The target is an imelysin family protein from Mesorhizobium.

Target sequence: MGKAGRFAAQWASPGPDNPLYRDGSEAVTELMGAFINGLELVRDQRLKSFFGASPDEDKPKQAIYWRSGLTGAALAANLDGMNRLFQASNLGDALPKDERWIADSIEIQLVNGVAAAREASGPATEVLADSKRRAALEHFQLITSSLSNLFGTRLSGAFGLTAGFSSLDGD

Starting binder sequence: NDFVESLQKDIEELAEKVMEEMAEKGLIEDDDDVEEFLKKAKKEVKKEIKKNSKYRKLAEKYGDYFIEQVAQTAYEIWRERKAKQ

Structure prediction before any mutation:
């Protein structure tokens, strides 16, 4: 719906002028929540609304932009926005040296997810009927699950945050 | 779900094998950055896929996505083990 998106959108424009960055510890906690909630929105509301566990369960007319062929582009834009926010946050630089690989993994998976979503191009009915494009969405789903673990467990753990961020992503 | 968990387990299984093979072959350099590691790992993933029909089927279905995710997971395993030393 819009409530998690409104919170995440406020964090999607981070920078020295964003008031949520003025308090480092609270800003990190809120930013982490924005990433985790944003991934849940993408996975659980924007992907799973139309993408079933098997082709028999697909609901192509539930996809955002299903007629115009922009469903994959919308999913890609969601992860691309998260990548821009993650880079602007400088959270990777705040990690201890031996934990900075978590940031490397997050960036790589965001890039991979954008690419997978872009490969799922075309109207949702055609994407879901094409085995390669449907496999790209399966890959995208796997990537969002990996990202939920990377943010919710690994990155959050590195900053000492509570387990409340590692919700229903299958960890 | 079941799909994500099953695919993740297959990826983790192969990634552990690939990381161990790379270590045994002396292919892992402590100063490798993530891109250098992933380049080496993808080559080893392709070799391991040829040895096992289950992984060949996964690679046929998902193509480079499967290889990419196995290599990425091998990197994570390596970094976790290195951080504990």
């Amino acid at each position: 719906m819009g409530k998690a998106g409104r919170f995440a959108a406020q964090w999607a424009s981070p920078g020295p002028d964003n008031p949520l960055y003025r308090d480092g510890s609270e800003a990190v906690t809120e930013l982490m929540g924005a990433f985790i909630n944003g991934l849940e929105l993408v996975r659980d509301q924007r992907l799973k609304s139309f993408f079933g566990a098997s082709p028999d369960e697909d609901k192509p007319k539930q996809a955002i932009y299903w007629r115009s062929g922009l469903t994959g582009a919308a999913l890609a834009a969601n992860l691309d926005g998260m990548n821009r926010l993650f880079q602007a946050s400088n959270l990777g630089d705040a990690l201890p040296k031996d934990e900075r690989w978590i940031a490397d993994s997050i960036e790589i998976q965001l890039v991979n997810g954008v690419a997978a979503a872009r490969e799922a191009s075309g109207p949702a009915t055609e994407v879901l009927a094409d085995s390669k494009r449907r496999a790209a969405l399966e890959h995208f789903q796997l990537i969002t699950s990996s990202l939920s673990n990377l943010f919710g467990t690994r990155l959050s753990g590195a900053f000492g945050l509570t387990a409340g961020f590692s919700s229903l992503d299958g960890d | 779900n079941d799909f994500v968990e099953s695919l993740q387990k297959d990826i983790e299984e192969l990634a552990e094998k690939v990381m161990e093979e790379m270590a045994e072959k002396g292919l892992i350099e402590d100063d490798d950055d993530v891109e250098e590691f992933l380049k080496k790992a993808k080559k080893e993933v392709k070799k391991e896929i040829k040895k096992n029909s289950k992984y060949r089927k996964l690679a046929e279905k998902y193509g480079d996505y499967f290889i990419e995710q196995v290599a990425q997971t091998a990197y994570e395993i390596w970094r976790e083990r290195k951080a504990k030393q």

Nothing was measured in a lab: the structures and the effect of every change are computed predictions.

The first mutant combined p.Leu38Asn, p.Glu68Pro, p.Gln72Arg and p.Glu76Asp. Binder Leu38 and Glu68 had grazed target Ile108 and Asn112, Gln72 had hydrogen-bonded to Ser105 and leaned on Gln109, and Glu76 had lain against Trp101 and Ser105. Computed binding went down, so the starting design remained the template. Asp76 bonded to Ser105, but Arg72 only brushed it, and positions 38 and 68 lost contact. Proline may also have strained the binder's fourth helix.

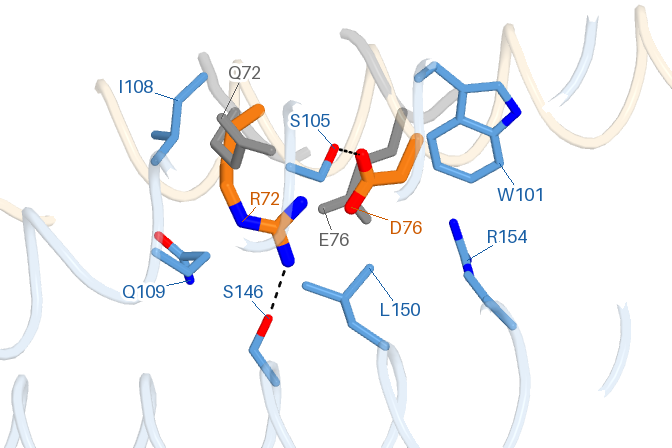
The changes p.Glu76Asp and p.Gln72Arg near target Trp101, Ser105 and Gln109, with old side chains gray, new ones orange and target residues blue. The close-ups each come from a single predicted structure, whose polar contacts are dashed; the text goes by what most predictions agree on, which may be fewer bonds.

The change p.Tyr65Leu replaced a ring in that helix that had hydrogen-bonded to target Glu119 and rested on Ala136 and His139. Computed binding went up sharply, and this became the template. Leu65 gave up the bond but settled against Asn112, Ala115, Ala116 and His139. The smaller side chain probably fitted this alanine-lined patch better, and binder residues 3, 34 and 60 gained contacts too.

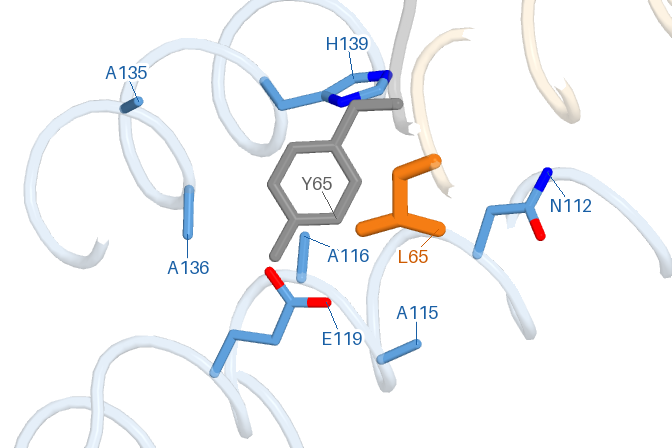
The change p.Tyr65Leu among target Asn112, Ala115, Ala116, Glu119 and His139.

Near the binder's N-terminus, p.Phe3Pro removed a ring that had touched target Phe51, Ala53, Glu138 and Gln141. Computed binding held steady, and the template stayed. Pro3 reached only Glu138, suggesting that the ring's other contacts mattered little.

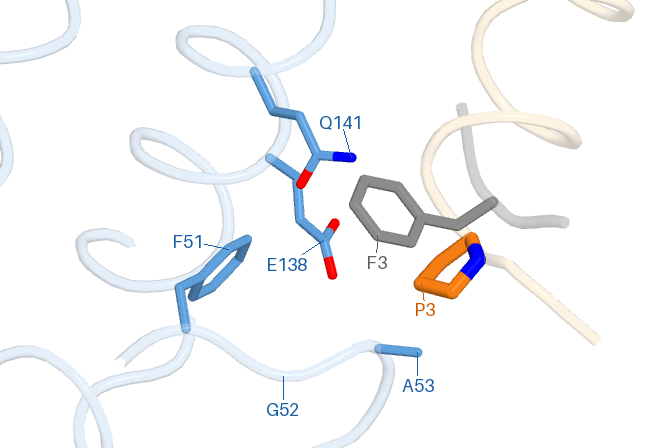
The change p.Phe3Pro beside target Phe51, Ala53, Glu138 and Gln141.

Next came p.Leu38Trp, p.Glu60Val, p.Gln72Asp and p.Glu80Arg. Binder Leu38 had touched target Ile108, Glu60 had bonded through its backbone to Lys132, Gln72 to Ser105, and Glu80 had formed a salt bridge with Arg154. Computed binding went down steeply. Trp38 stayed on Ile108, Val60 lost contact, Asp72 bonded to Asn112 instead, and Arg80 faced Arg154's like charge. Any of these could have contributed.

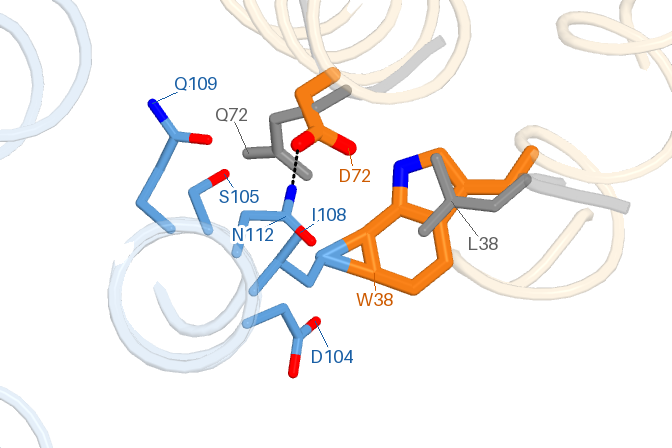
The changes p.Gln72Asp and p.Leu38Trp around target Ser105, Ile108 and Asn112.

Another mutant carried p.Glu60Lys, p.Glu68Arg, p.Arg79Gly and p.Ala83Ser. Binder Glu60 had held target Lys132 by its backbone, Glu68 had skimmed Asn112, Arg79 had lain on Trp101, and Ala83 had lacked a stable partner. Computed binding went up, and all four were carried forward. Lys60 kept the backbone bond, Arg68 hydrogen-bonded to Asn112, Gly79's backbone to Trp101, and Ser83 to both Trp101 and the backbone of Asp98. Binder Tyr75 also bonded to target Asp104. Shedding bulk at 79 may have let the helix approach Trp101, though no change was tested alone.

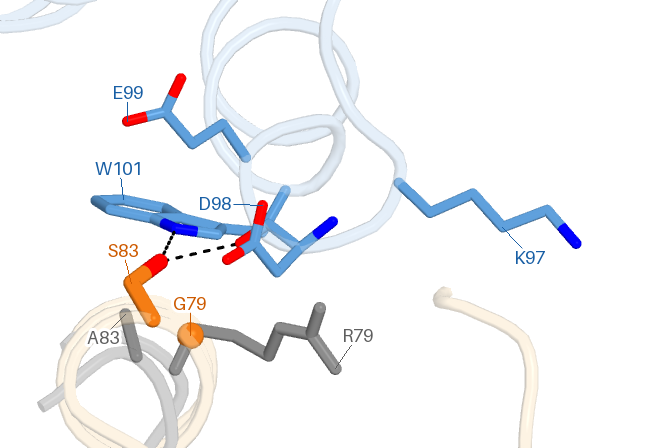
The changes p.Arg79Gly and p.Ala83Ser next to target Asp98 and Trp101.

The changes p.Gln8Met, p.Val34Arg, p.Leu65His and p.Arg68Trp were made together. Binder Gln8 had brushed target Leu142, Val34 had touched Asp104, Leu65 had covered Ala115 and Ala116, and Arg68 had bonded to Asn112. Computed binding went down. Met8 and Arg34 added contacts, but His65 left the alanines and bonded to Glu119, as tyrosine had, while Trp68 spread over Ile108, Gln109 and Asn112 without a hydrogen bond. Either ring may have disturbed the fit.

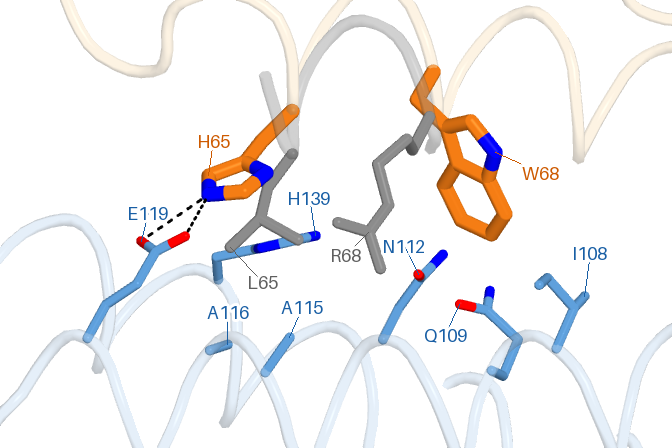
The changes p.Leu65His and p.Arg68Trp near target Ile108, Asn112, Glu119 and His139.

The pair p.Lys61Asn and p.Leu65Gln altered the binder's salt bridge to target Glu138 and its contact with Ala115, Ala116, Glu119 and His139. Computed binding hardly moved, and neither was kept. Asn61 lost the bridge, while Gln65 bonded to Asn112's backbone and stayed on His139. Position 65 apparently tolerated a polar side chain of about leucine's size.

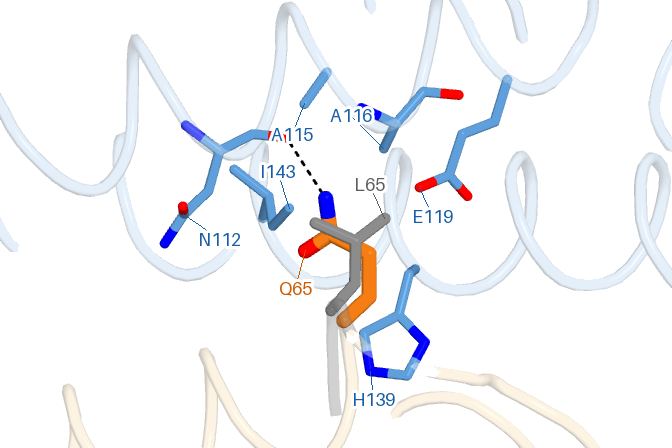
The change p.Leu65Gln among target Asn112, Ala115, Ala116 and His139.

With p.Leu7Ile came p.Gln72Tyr. Binder Leu7 had rested on target Leu142, and Gln72 had bonded to Ser105 while touching Ile108 and Gln109. Computed binding went down by a wide margin. Ile7 kept its partner, whereas Tyr72 shifted to Ile108 and Asn112, and binder Leu38 came off Ile108. Crowding by the tyrosine seemed the likelier cause.

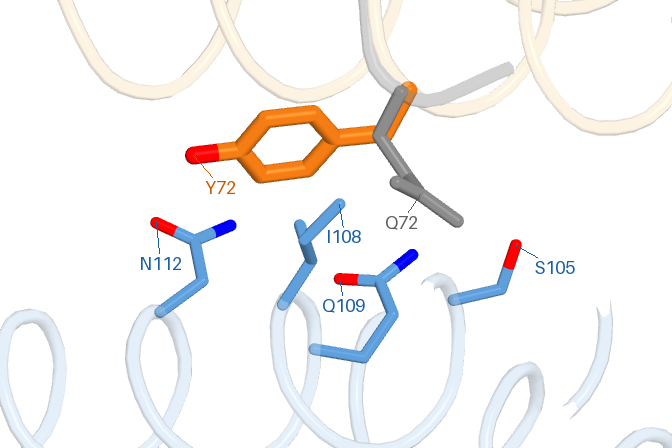
The change p.Gln72Tyr facing target Ser105, Ile108, Gln109 and Asn112.

One mutant joined p.Phe3Arg, p.Gln69His, p.Glu76Leu and p.Ser83Trp. Binder Phe3 had touched the target's Phe51 loop and Glu138, Gln69 had bonded to Gln109, Glu76 had lain on Trp101, and Ser83 had bonded to Asp98 and Trp101. Computed binding went down. Arg3 paired with Glu138 but neared positively charged Arg134, His69 added a bond to His139, and Leu76 stayed on Trp101. Trp83 lost both of serine's hydrogen bonds, which perhaps outweighed the gains.

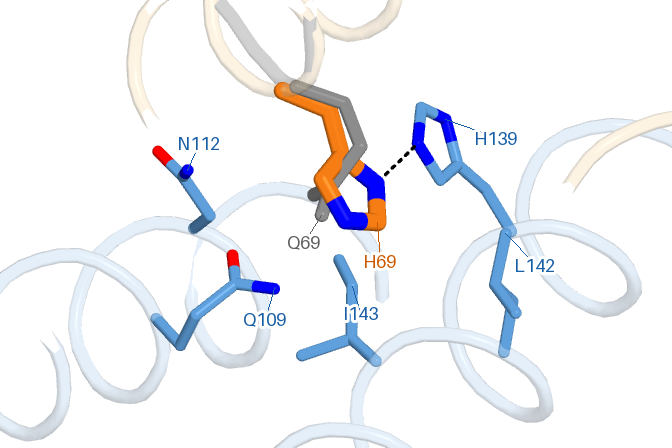
The change p.Gln69His near target Gln109, His139 and Leu142.

The following set was p.Val34Ile, p.Tyr75His, p.Glu76Phe and p.Glu80Leu. Binder Val34 had touched target Asp104 and Tyr75 had bonded to it; Tyr75, Glu76 and Glu80 had all flanked Trp101, with Glu80 bridging to Arg154. Computed binding went down heavily. Ile34 reached Ile108 and Phe76 reached Leu150 and Arg154, but His75 bonded to Ser105 instead of Asp104, and Leu80 could form no salt bridge. The added nonpolar contact seemingly failed to replace the polar network.

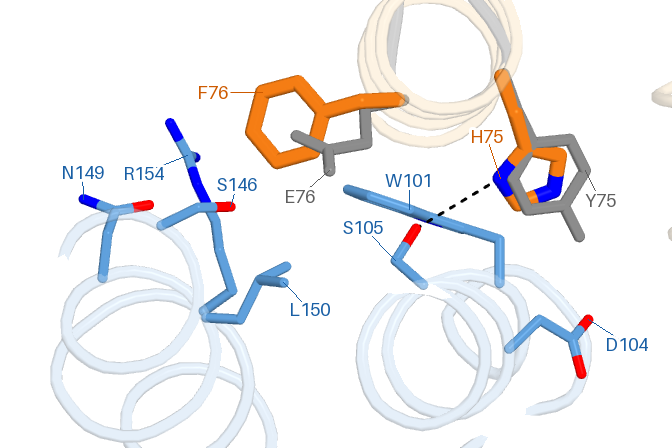
The changes p.Glu76Phe and p.Tyr75His around target Trp101, Asp104, Ser105, Leu150 and Arg154.

Then p.Val34Asp, p.Arg68Leu, p.Gly79Ser and p.Glu80Ile were applied. Binder Val34 had sat against target Asp104, Arg68 had bonded to Asn112, Gly79 to Trp101, and Glu80 had paired with Arg154. There was a large drop in computed binding. Asp34 put a negative charge beside Asp104, Leu68 only grazed Asn112, and Ser79 and Ile80 simply leaned on Trp101. Repulsion and lost polar bonds probably added up.

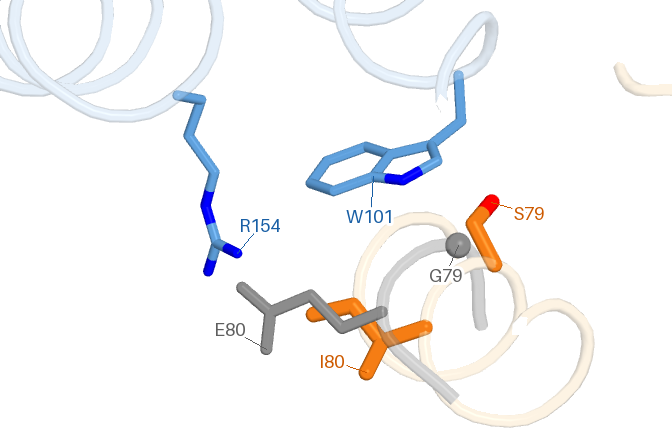
The changes p.Glu80Ile and p.Gly79Ser beside target Trp101 and Arg154.

A further mutant held p.Phe3His, p.Val34Ile, p.Arg68Gln and p.Lys82Tyr. Binder Phe3 had touched the target's Phe51 loop and Glu138, Val34 had met Asp104, Arg68 had bonded to Asn112, and Lys82 had skimmed Asp98. Computed binding went down. His3 bonded to Glu138, Ile34 added Ile108, Tyr82 found no partner, and Gln68 lost the Asn112 bond. That loss may have mattered, as may the loosening of binder Glu80 and Ser83 from Trp101.

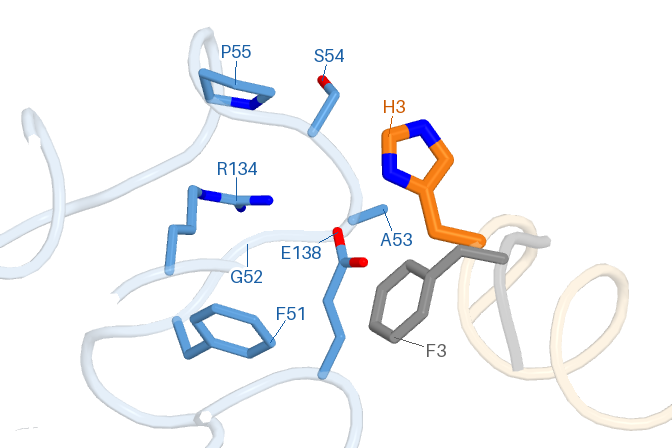
The change p.Phe3His near target Phe51, Ala53 and Glu138.

The changes p.Lys17Ile and p.Gln72Ala involved binder Lys17, which had no lasting target contact, and Gln72, which had bonded to target Ser105 and touched Ile108 and Gln109. Computed binding went up, making this the template. Ile17 stayed off the interface and Ala72 made only light contact, yet binder Leu65 gained target Ala136 and a backbone bond to His139, and Arg68 lay closer against Asn112. A small residue at 72 plausibly let the helix seat better, although an indirect effect of Ile17 could not be excluded.

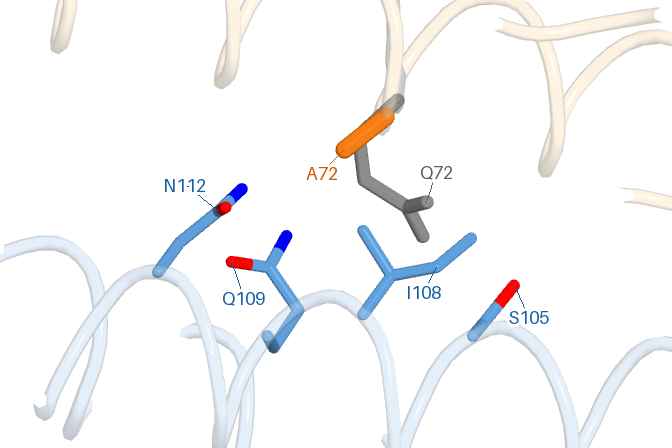
The change p.Gln72Ala opposite target Ser105, Ile108, Gln109 and Asn112.

On its own, p.Leu7Arg replaced a binder residue resting on target Leu142. Computed binding was essentially unchanged, and the template stood. Arg7 still touched Leu142, presumably through the nonpolar stretch of its side chain.

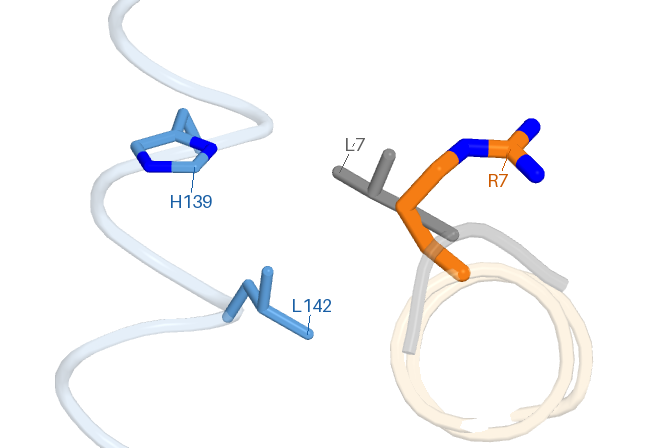
The change p.Leu7Arg by target His139 and Leu142.

Another combination was p.Phe3Asp, p.Ile11Thr, p.Gln69Met and p.Glu80Arg. Binder Phe3 had touched target Phe51, Ala53 and Glu138, Ile11 had met Leu142, Gln69 had bonded to Gln109, and Glu80 had bridged to Arg154. Computed binding stayed level, and none was adopted. Asp3 and Arg80 both faced like charges and Thr11 lost contact, while Met69 lay across Gln109, His139 and Leu142. The contacts did not explain this tolerance, which argued against the Arg154 bridge being essential.

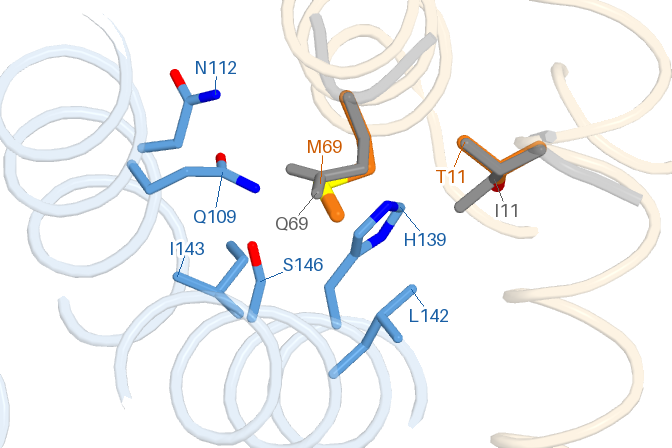
The changes p.Gln69Met and p.Ile11Thr near target Gln109, His139 and Leu142.

In the binder's second helix, p.Leu38Ile altered a contact with target Ile108. No real shift in computed binding followed, so leucine stayed. Ile38 met the same partner, as might be expected of a similarly sized nonpolar residue.

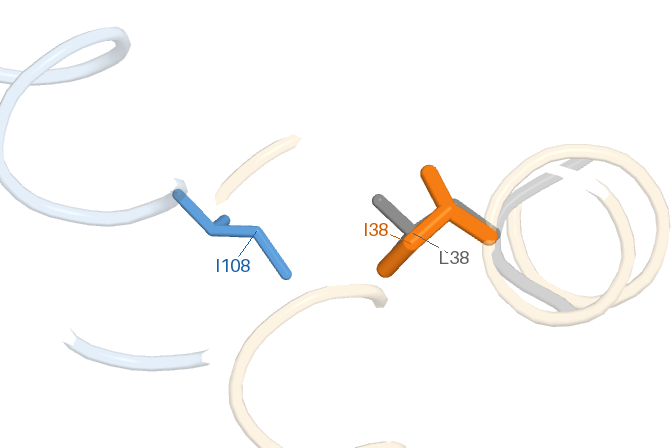
The change p.Leu38Ile against target Ile108.

The change p.Phe3Tyr added a hydroxyl to the binder ring touching target Phe51, Ala53 and Glu138. Computed binding remained about the same, leaving the template in place. Tyr3 kept Ala53 and Glu138 but not Phe51, again suggesting a permissive position.

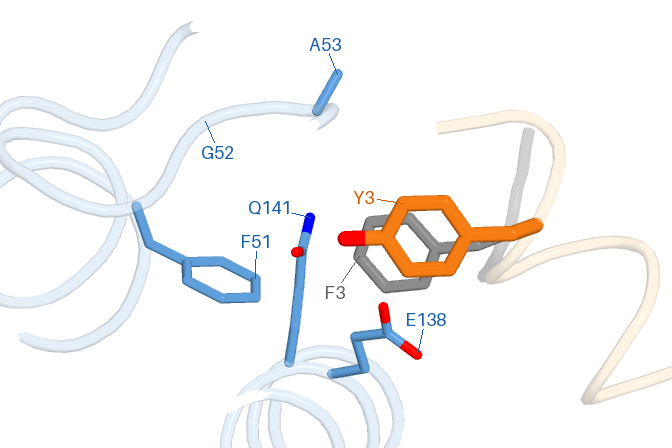
The change p.Phe3Tyr beside target Phe51, Ala53 and Glu138.

The best design carried p.Lys17Ile, p.Glu60Lys, p.Tyr65Leu, p.Glu68Arg, p.Gln72Ala, p.Arg79Gly and p.Ala83Ser. Its computed binding was far above that of the start, and its interface was predicted with confidence.

Final binder sequence: NDFVESLQKDIEELAEIVMEEMAEKGLIEDDDDVEEFLKKAKKEVKKEIKKNSKYRKLAKKYGDLFIRQVAATAYEIWGERKSKQ

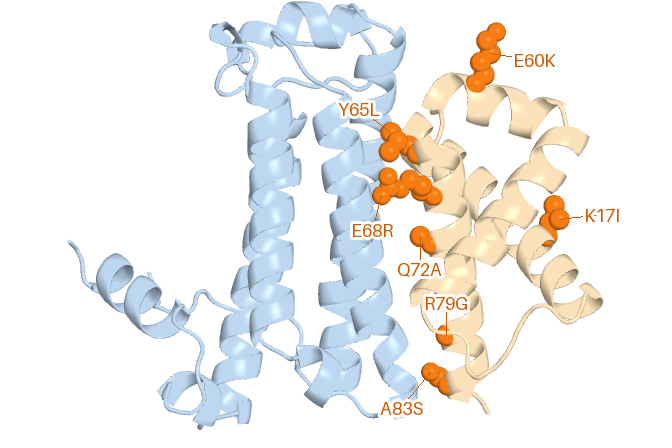
The whole final complex, with the target pale blue, the binder pale orange and side chains that differ from the start as orange spheres.

The predictions favored an interface carried by the binder's fourth helix. Position 65 gave the clearest lesson: a medium-sized side chain, leucine or apparently glutamine, suited the patch around target Ala115, Ala116 and His139 better than an aromatic ring. Other preferences came from combined changes and were less certain. They were arginine at 68 to bond with target Asn112, glutamine or methionine at 69 near Gln109 and Leu142, and a small residue at 72, where arginine, aspartate and tyrosine all appeared in mutants with lower computed binding. Around target Trp101, the favored set was Tyr75 bonding to Asp104, Glu76, Gly79 and Ser83, with Glu80 facing Arg154, though that salt bridge seemed dispensable.

At the margins, nonpolar binder residues at 34 and 38 covered target Ile108, while positions 3 and 7 tolerated quite different side chains. The predictions argued against bulk at 72, an acid at 34 beside target Asp104, and trading the polar bonds around Asn112 and Trp101 for nonpolar contact.